The binder, a nanobody, covers a largely helical patch on an anti-anti-sigma factor from Streptomycetaceae, where leucine, isoleucine and valine side chains lie among polar and charged ones.

Target sequence: MSTQHDAPGDPLAGELPRIVAPHGDLDADTLGPLRHALTEAADAGQVVVLDARGITFADSSFLNLLLSTHQRTDLRVAAVPPQLARLLRIVGVDQVLKVYTTAEEALTA

Starting nanobody: QLQLVESGGGLVQAGGSMRLSCAASRNIDNFAGGWHRQAPGKQRELVAKILFDLISYADSVKGRFTISRDNTKNTVYLQMNSLKVEDTAVYYCAAVDIQRVERYWGQGTQVTVSS

Here is the predicted structure of the unmutated complex.
Amino acid sequence: MSTQHDAPGDPLAGELPRIVAPHGDLDADTLGPLRHALTEAADAGQVVVLDARGITFADSSFLNLLLSTHQRTDLRVAAVPPQLARLLRIVGVDQVLKVYTTAEEALTA
Amino acid sequence: QLQLVESGGGLVQAGGSMRLSCAASRNIDNFAGGWHRQAPGKQRELVAKILFDLISYADSVKGRFTISRDNTKNTVYLQMNSLKVEDTAVYYCAAVDIQRVERYWGQGTQVTVSS
């Protein structure tokens, strides 16, 4: 076998959290790819780490997507930028979601 | 700018019920809603908040108060049942603009519960 074109999977590969790292403004017009990725992971029963470092803006559609994903699977939110963290705190969503300082912490939780 | 106007306050006997309304001057689809109160000599405290299906209440009002909203009317409500004298306060509507992360307040409505 030329085993190297399709190396045996890491025994833990299927058990590792799925990492999703969206960038930019997230609103109803731009949320589609993130919604698809989160829905796919939730359908598969995967742990999801949302690396929020690159998110520059969010609206109610984004918040609703996070809350609905949280209901369906183990969603871990990491590296939340200061303005988004303030939003989560003011509306109380940070009390519901699992939030971590770094993606590394979320991956090993 | 968002303006919030509370209505429905007044005098009620202990054990009674009252419904407060908070009319917003424009669409509130991208706002979180809430009610706070301030009793004489006390700090303003959160009573209830609502964002989509996420609803929470202060321990002192759980089971007696219900927050709701009707986005088609740009209105947030607080249904208050089994009122107690200690519920006497000025009640303030609050709304948080999710996009700007800004909080807006109404002018307040007095609720007085007499024994």

The structures here are computed rather than measured, and every verdict on binding is a prediction drawn from a modeled interface. Residues are numbered sequentially along each chain, not by an antibody scheme. Each mutant is compared with the parent, the best design so far.

At the start, the binder's CDR1 loop hydrogen-bonds to target S60 through N30. In CDR2, F52 lies against target S60, L63 and N64, while L51 and L54 meet target valines. In CDR3, I98 sits among target D59, S60, L63 and L87, with Q99 and V101 nearby.

Does Q99S weaken the predicted interaction between binder and target? No, the modeled interaction tightens greatly. Binder Q99, in CDR3, rests against target F57 and D59. Serine keeps the F57 contact, gives up D59 and hydrogen-bonds to the backbone of target A58. Elsewhere, binder F52 gains target L67, and binder V96 loses target V91. A short polar side chain may be better placed than a long, flexible one to meet the target backbone here. This mutant becomes the parent.

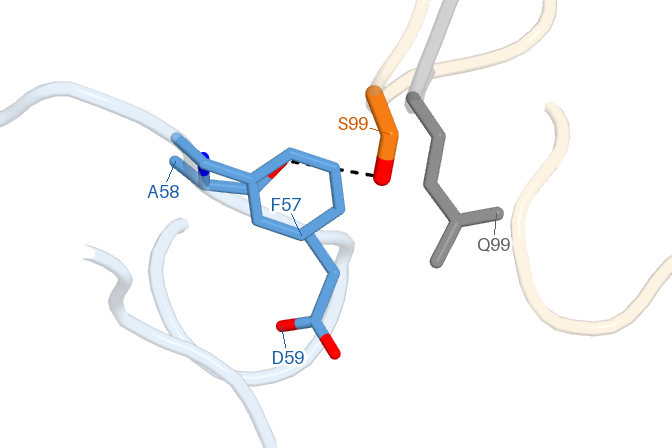
Q99S beside target F57, A58 and D59, with the old side chain in gray, the new one in orange and target residues in blue. Dashes in these pictures mark polar contacts in a single prediction; a bond that most other predictions lack is treated as absent in the text.

Any predicted binding penalty from D29S+L54H? Yes, a penalty is predicted. In CDR1, the backbone of D29 hydrogen-bonds to target S60, whereas serine makes no lasting contact. In CDR2, L54 leans on target V93 and V96, whereas histidine hydrogen-bonds to target N64, S68 and Q71 and touches L67. The binder shifts: its L51 trades target V91 for L63, its R103 engages target I90, and its N30 loses hydrogen bonding to target S60. The new polar contacts apparently do not repay the losses, though neither mutation can be blamed alone. The parent stays.

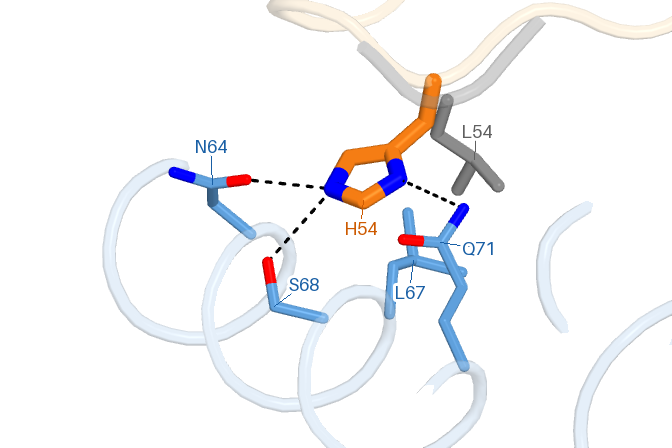
L54H with target N64, L67, S68 and Q71, the old binder superimposed on the new pose.

Does D29I+R103G leave the predicted affinity intact? No, computed affinity drops sharply. In the parent, binder D29 makes its backbone hydrogen bond to target S60, and R103 in CDR3 only grazes target I90. The mutant cannot be placed reliably on the target, so there are no new contacts to explain the drop. Removing the charges or loosening CDR3 with glycine could each contribute.

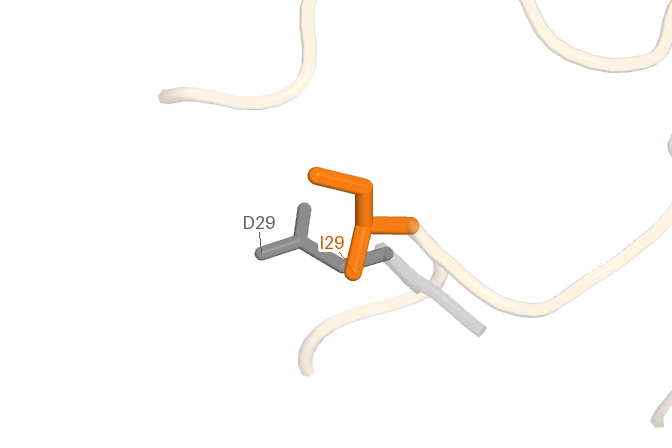
D29I overlaid on the parent's pose, with no target residue near enough to draw.

How is I98P predicted to bind compared with the parent? Far more weakly. Binder I98 spans target D59, S60, L63 and L87, offering a branched hydrocarbon to the leucines. With proline, the model finds no convincing arrangement. Proline restricts the backbone and removes its amide hydrogen, which may distort this part of CDR3.

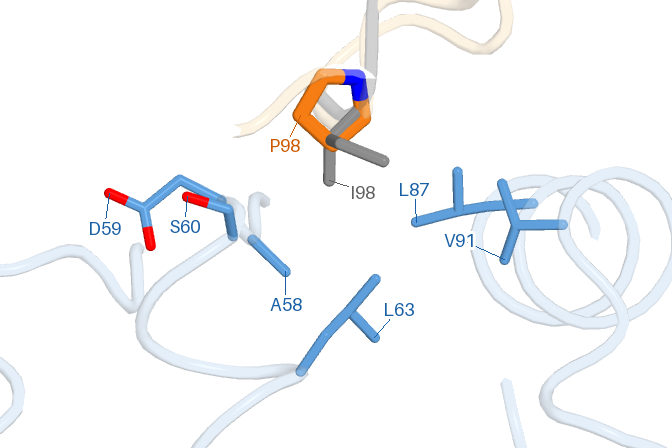
I98P overlaid on the parent's pose, near target D59, S60, L63 and L87.

Does I98Y weaken the modeled interaction? Yes, it is predicted to weaken it greatly. Tyrosine replaces the same isoleucine beside target L63 and L87, and no dependable pose emerges. A plausible reading is that a large ring with a polar tip does not fit the space that isoleucine occupies.

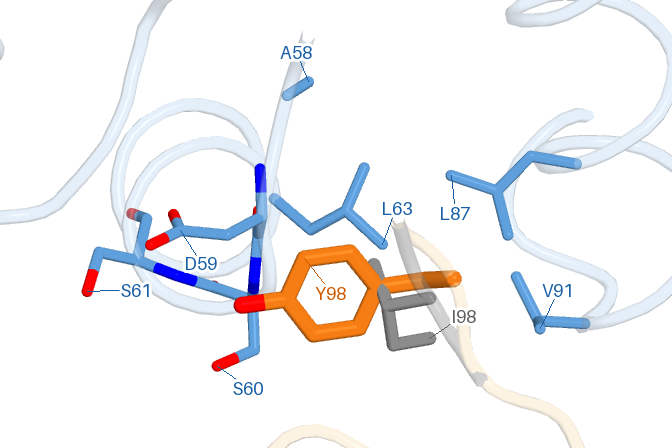
I98Y overlaid on the parent's pose, near target D59, S60, L63, L87 and V91.

Any predicted binding penalty from F52Y? Yes, a large one. Binder F52, in CDR2, lies against target S60, L63, N64 and L67, while the mutant's position on the target is uncertain. Tyrosine adds only a hydroxyl, so in this parent the ring may be too enclosed to take an extra polar group.

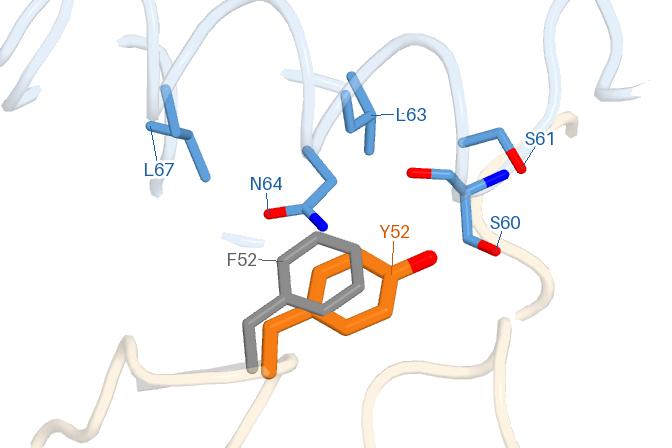
F52Y overlaid on the parent's pose, near target S60, L63, N64 and L67.

Does I98P+V101Y leave the predicted affinity intact? No, it is expected to fall steeply. In the parent's CDR3, I98 meets target L63 and L87, while V101 touches target Q83, R86 and L87 and hydrogen-bonds to R86 through its own backbone. The mutant has no trustworthy pose. Since I98P is already very damaging alone, the result says little about V101Y.

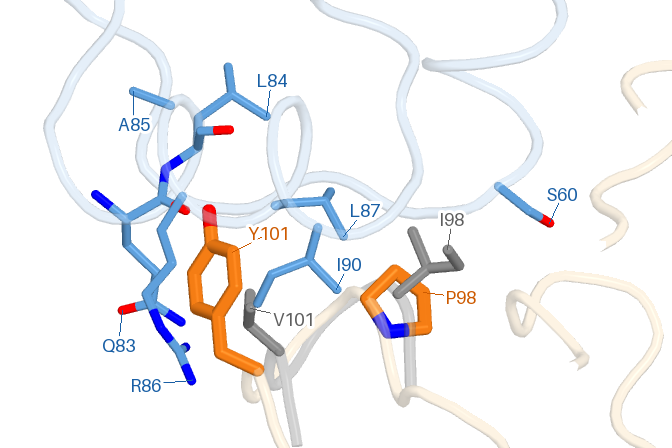
I98P+V101Y overlaid on the parent's pose, near target S60, Q83, R86, L87 and I90.

How is K49I+I98V predicted to bind compared with the parent? More tightly. In CDR2, K49 only brushes target I90, V91 and G92, whereas isoleucine settles against target V91, G92 and V93. In CDR3, the smaller V98 keeps target D59, L63 and L87 and lets go of S60.

The binder also shifts. Its framework residue L46 now touches target Q95 and makes a backbone hydrogen bond to it, its L51 moves from target V91 to L63, and its N30 stops hydrogen-bonding to target S60. Replacing a charge with a hydrocarbon beside valines makes chemical sense, but the mutations arrive together and the credit cannot be divided. This mutant, which retains Q99S, becomes the parent.

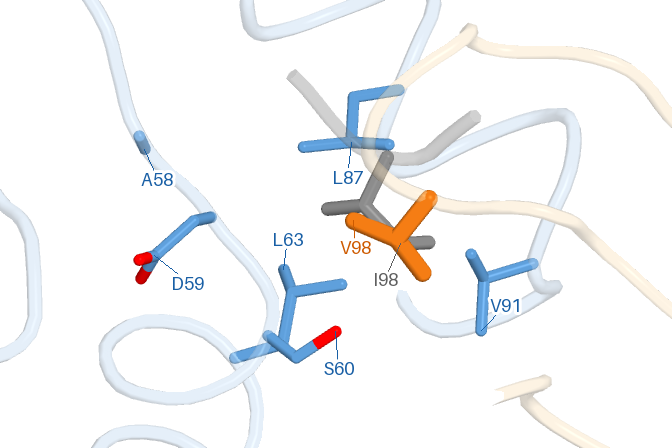
I98V with target D59, S60, L63, L87 and V91.

Does R103Y weaken the predicted interaction? Yes, the modeled interaction is much weaker. In this parent, R103 of CDR3 lies along target I90 and hydrogen-bonds to its backbone. Arginine suits that role, with a flexible hydrocarbon stem and a tip that donates hydrogen bonds. A rigid tyrosine may be unable to do both jobs, though the mutant gives no reliable pose to check.

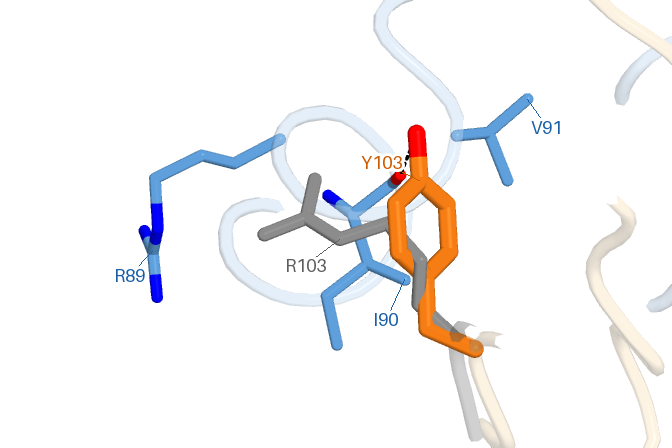
R103Y with target R89, I90 and V91.

Any predicted binding penalty from F52Y in this parent? None is predicted, and no bonus either. Binder F52 now rests only on target S60. Tyrosine just skims that residue, and binder V98 picks up a contact with it. The same mutation is very costly in the previous parent, where the ring also meets target L63, N64 and L67, so the shifted pose probably leaves room for the hydroxyl. The parent keeps phenylalanine.

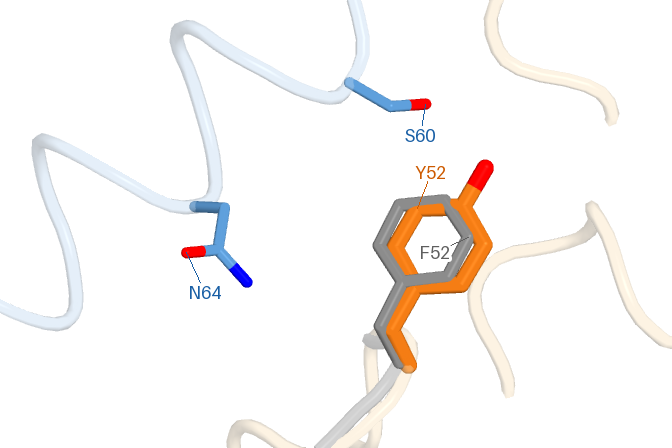
F52Y with target S60 and N64.

Does I49K+V101Y leave the predicted affinity intact? No, computed affinity drops a long way. I49K returns a charge to the CDR2 position that meets target V91, G92 and V93. V101Y puts a bulky ring in CDR3 where valine fits against target R86, L87 and I90. Either could disrupt the packing, but the mutant has no well-defined placement, and their effects cannot be separated.

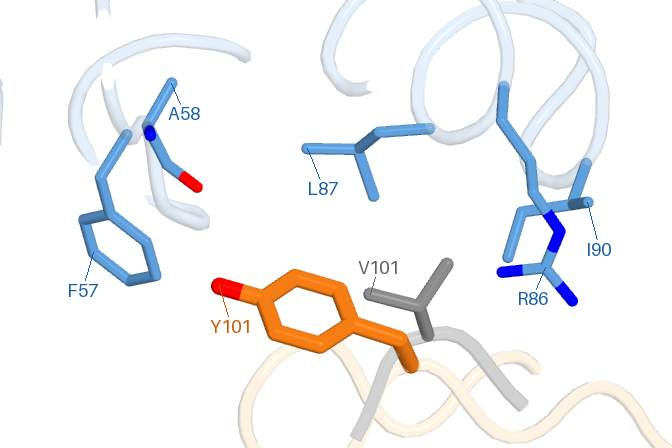
V101Y overlaid on the parent's pose, near target F57, R86, L87 and I90.

How is V98P predicted to bind compared with the parent? Much more weakly. Proline keeps the valine's contacts with target D59, L63 and L87 and adds S60. Binder F52 gains target N64, while binder L46 loses its backbone hydrogen bond to target Q95. The local contacts do not explain so large a loss. Strain in the CDR3 backbone is one possibility, consistent with I98P in the previous parent.

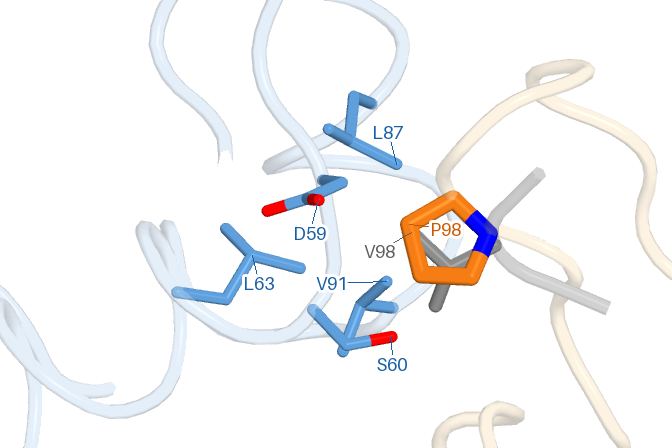
V98P with target D59, S60, L63, L87 and V91.

Does V98H weaken the modeled interaction? Yes, a severe weakening is predicted. Binder V98 presents a compact nonpolar surface to target L63 and L87, next to D59, and with histidine no credible complex is found. The larger, polar ring probably suits the leucines poorly, echoing tyrosine at this position.

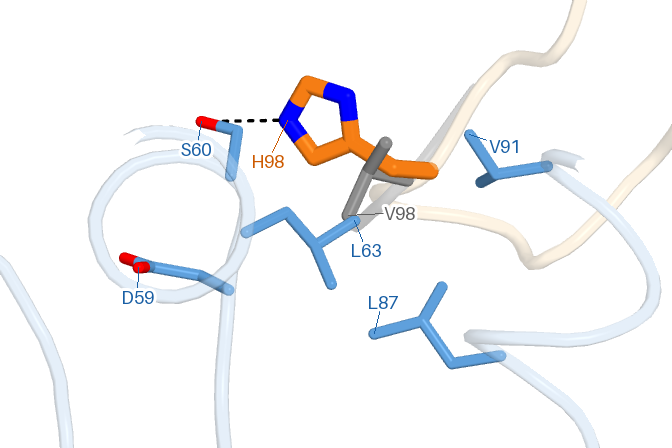
V98H with target D59, S60, L63, L87 and V91.

Any predicted binding penalty from L51F? Yes, a heavy one. In CDR2, L51 sits against target L63 and N64, and its backbone hydrogen-bonds to N64. Phenylalanine touches both and reaches target S60, but the hydrogen bond is gone. Other binder residues are disturbed too: F52 loses target S60, L54 loses target L67, and V98 exchanges target D59 for S60. The ring seems to make room for itself at their expense.

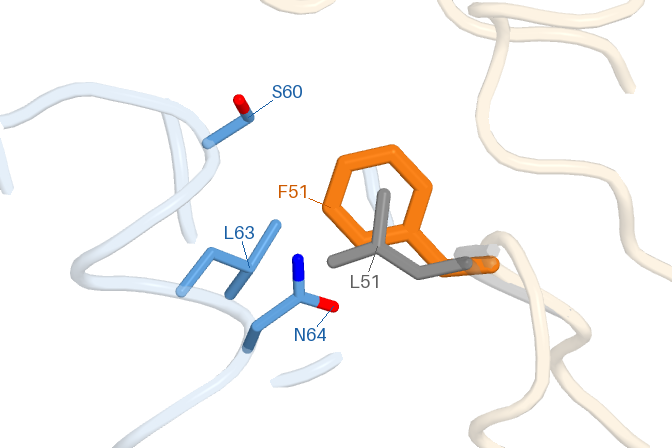
L51F with target S60, L63 and N64.

Does V98L leave the predicted affinity intact? No, modeled affinity falls sharply. Where the binder's valine meets target D59, L63 and L87, leucine meets only S60. Both valine and isoleucine reach the target leucines from this position, and both branch at the first side-chain carbon. Leucine branches one carbon further out, which suggests that shape matters here as well as hydrophobicity.

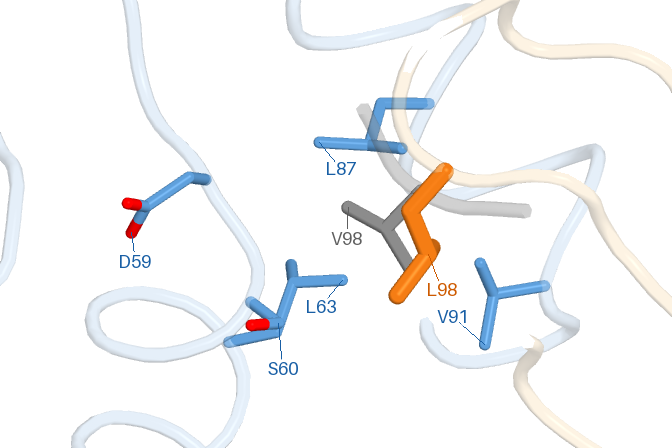
V98L with target D59, S60, L63, L87 and V91.

How is S56K+R103I predicted to bind compared with the parent? Far more weakly. S56, in CDR2, touches the target's V96, and binder R103 holds target I90 by packing and a hydrogen bond. Lysine brings length and charge to a nonpolar neighbor, and an isoleucine side chain cannot hydrogen-bond. Either might be responsible, and the mutant's pose is too uncertain to help.

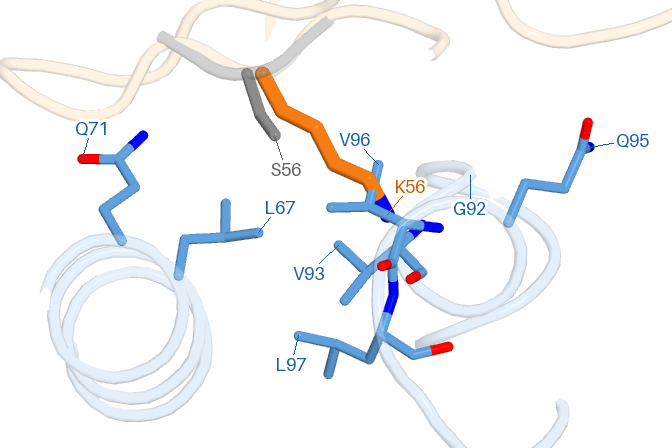
S56K overlaid on the parent's pose, near target L67, Q71, V93, Q95 and V96.

Does F52V weaken the predicted interaction? Yes, the modeled interaction is weaker. Binder F52 rests on target S60, whereas valine makes only a glancing contact with target N64. Tyrosine also makes little contact in this parent yet is tolerated, so contacts alone do not explain the difference. An aromatic ring may help support the shape of CDR2.

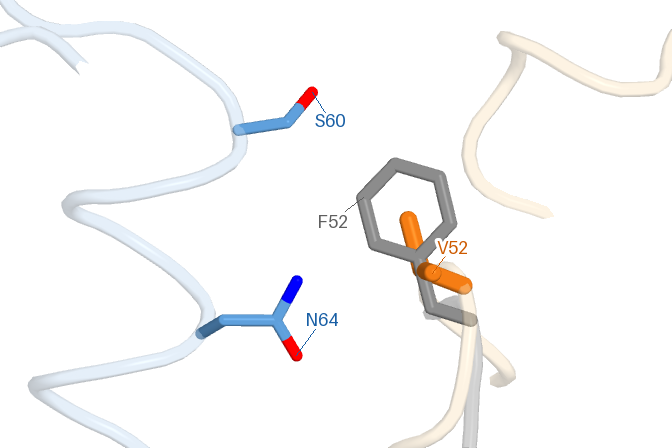
F52V with target S60 and N64.

Any predicted binding penalty from V96F+V101Y? Yes, a large one. Both binder valines are in CDR3, with V96 against target I90 and V91, and V101 against target R86, L87 and I90. With rings in their place, the model cannot seat the binder with confidence. Crowding is a reasonable guess. Every mutant containing V101Y fares badly, but each carries another mutation, so its own effect remains unknown.

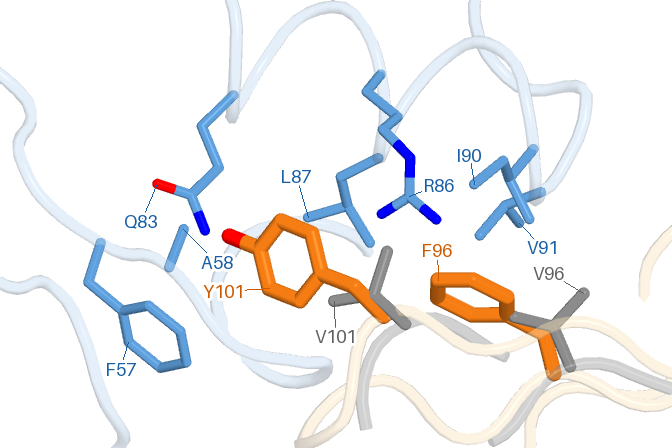
V96F+V101Y with target F57, Q83, R86, L87, I90 and V91.

The best design overall is K49I+I98V+Q99S. It is predicted to bind far better than the starting nanobody, with moderate confidence in the modeled interface.

Final sequence: QLQLVESGGGLVQAGGSMRLSCAASRNIDNFAGGWHRQAPGKQRELVAIILFDLISYADSVKGRFTISRDNTKNTVYLQMNSLKVEDTAVYYCAAVDVSRVERYWGQGTQVTVSS

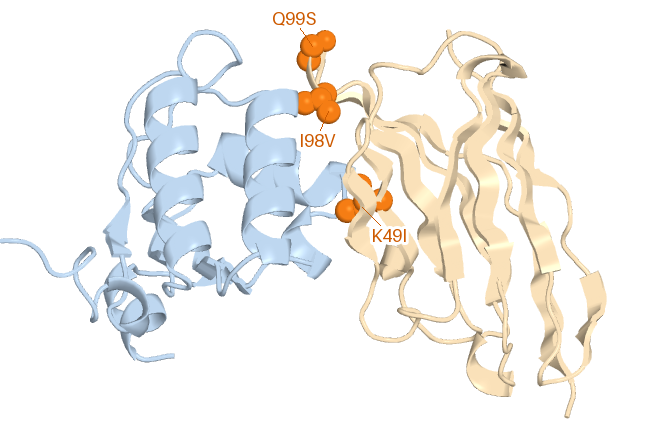
The final complex, with the target in pale blue, the binder in pale orange and the side chains changed by K49I+I98V+Q99S as orange spheres.

Against this target, the predictions favor aliphatic side chains of closely matched size. Binder I49 covers target V91, G92 and V93, binder L51 and L54 meet target L63 and L67 respectively, and binder V96 and V101 cover the target helix from R86 to V91. Binder position 98, against target L63 and L87, does best with valine or isoleucine. Position 52 prefers an aromatic ring, with phenylalanine the safer choice across poses.

Around this core, the favored design makes hydrogen bonds that involve a backbone. Binder R103 bonds to the backbone of target I90, and the backbones of binder L46, L51, I55 and V101 bond to target Q95, N64, Q71 and R86 respectively. A small serine at binder position 99 is the one gain traced to a single mutation, although its bond to target A58 is not among the final design's main contacts.

The predictions argue against proline, leucine, histidine or tyrosine at binder position 98, phenylalanine at 51, valine at 52 and tyrosine at 103. With less certainty, because the evidence comes from paired mutations, they also discourage replacing D29, putting lysine at 49 or 56, histidine at 54, glycine or isoleucine at 103, and large rings at 96 and 101.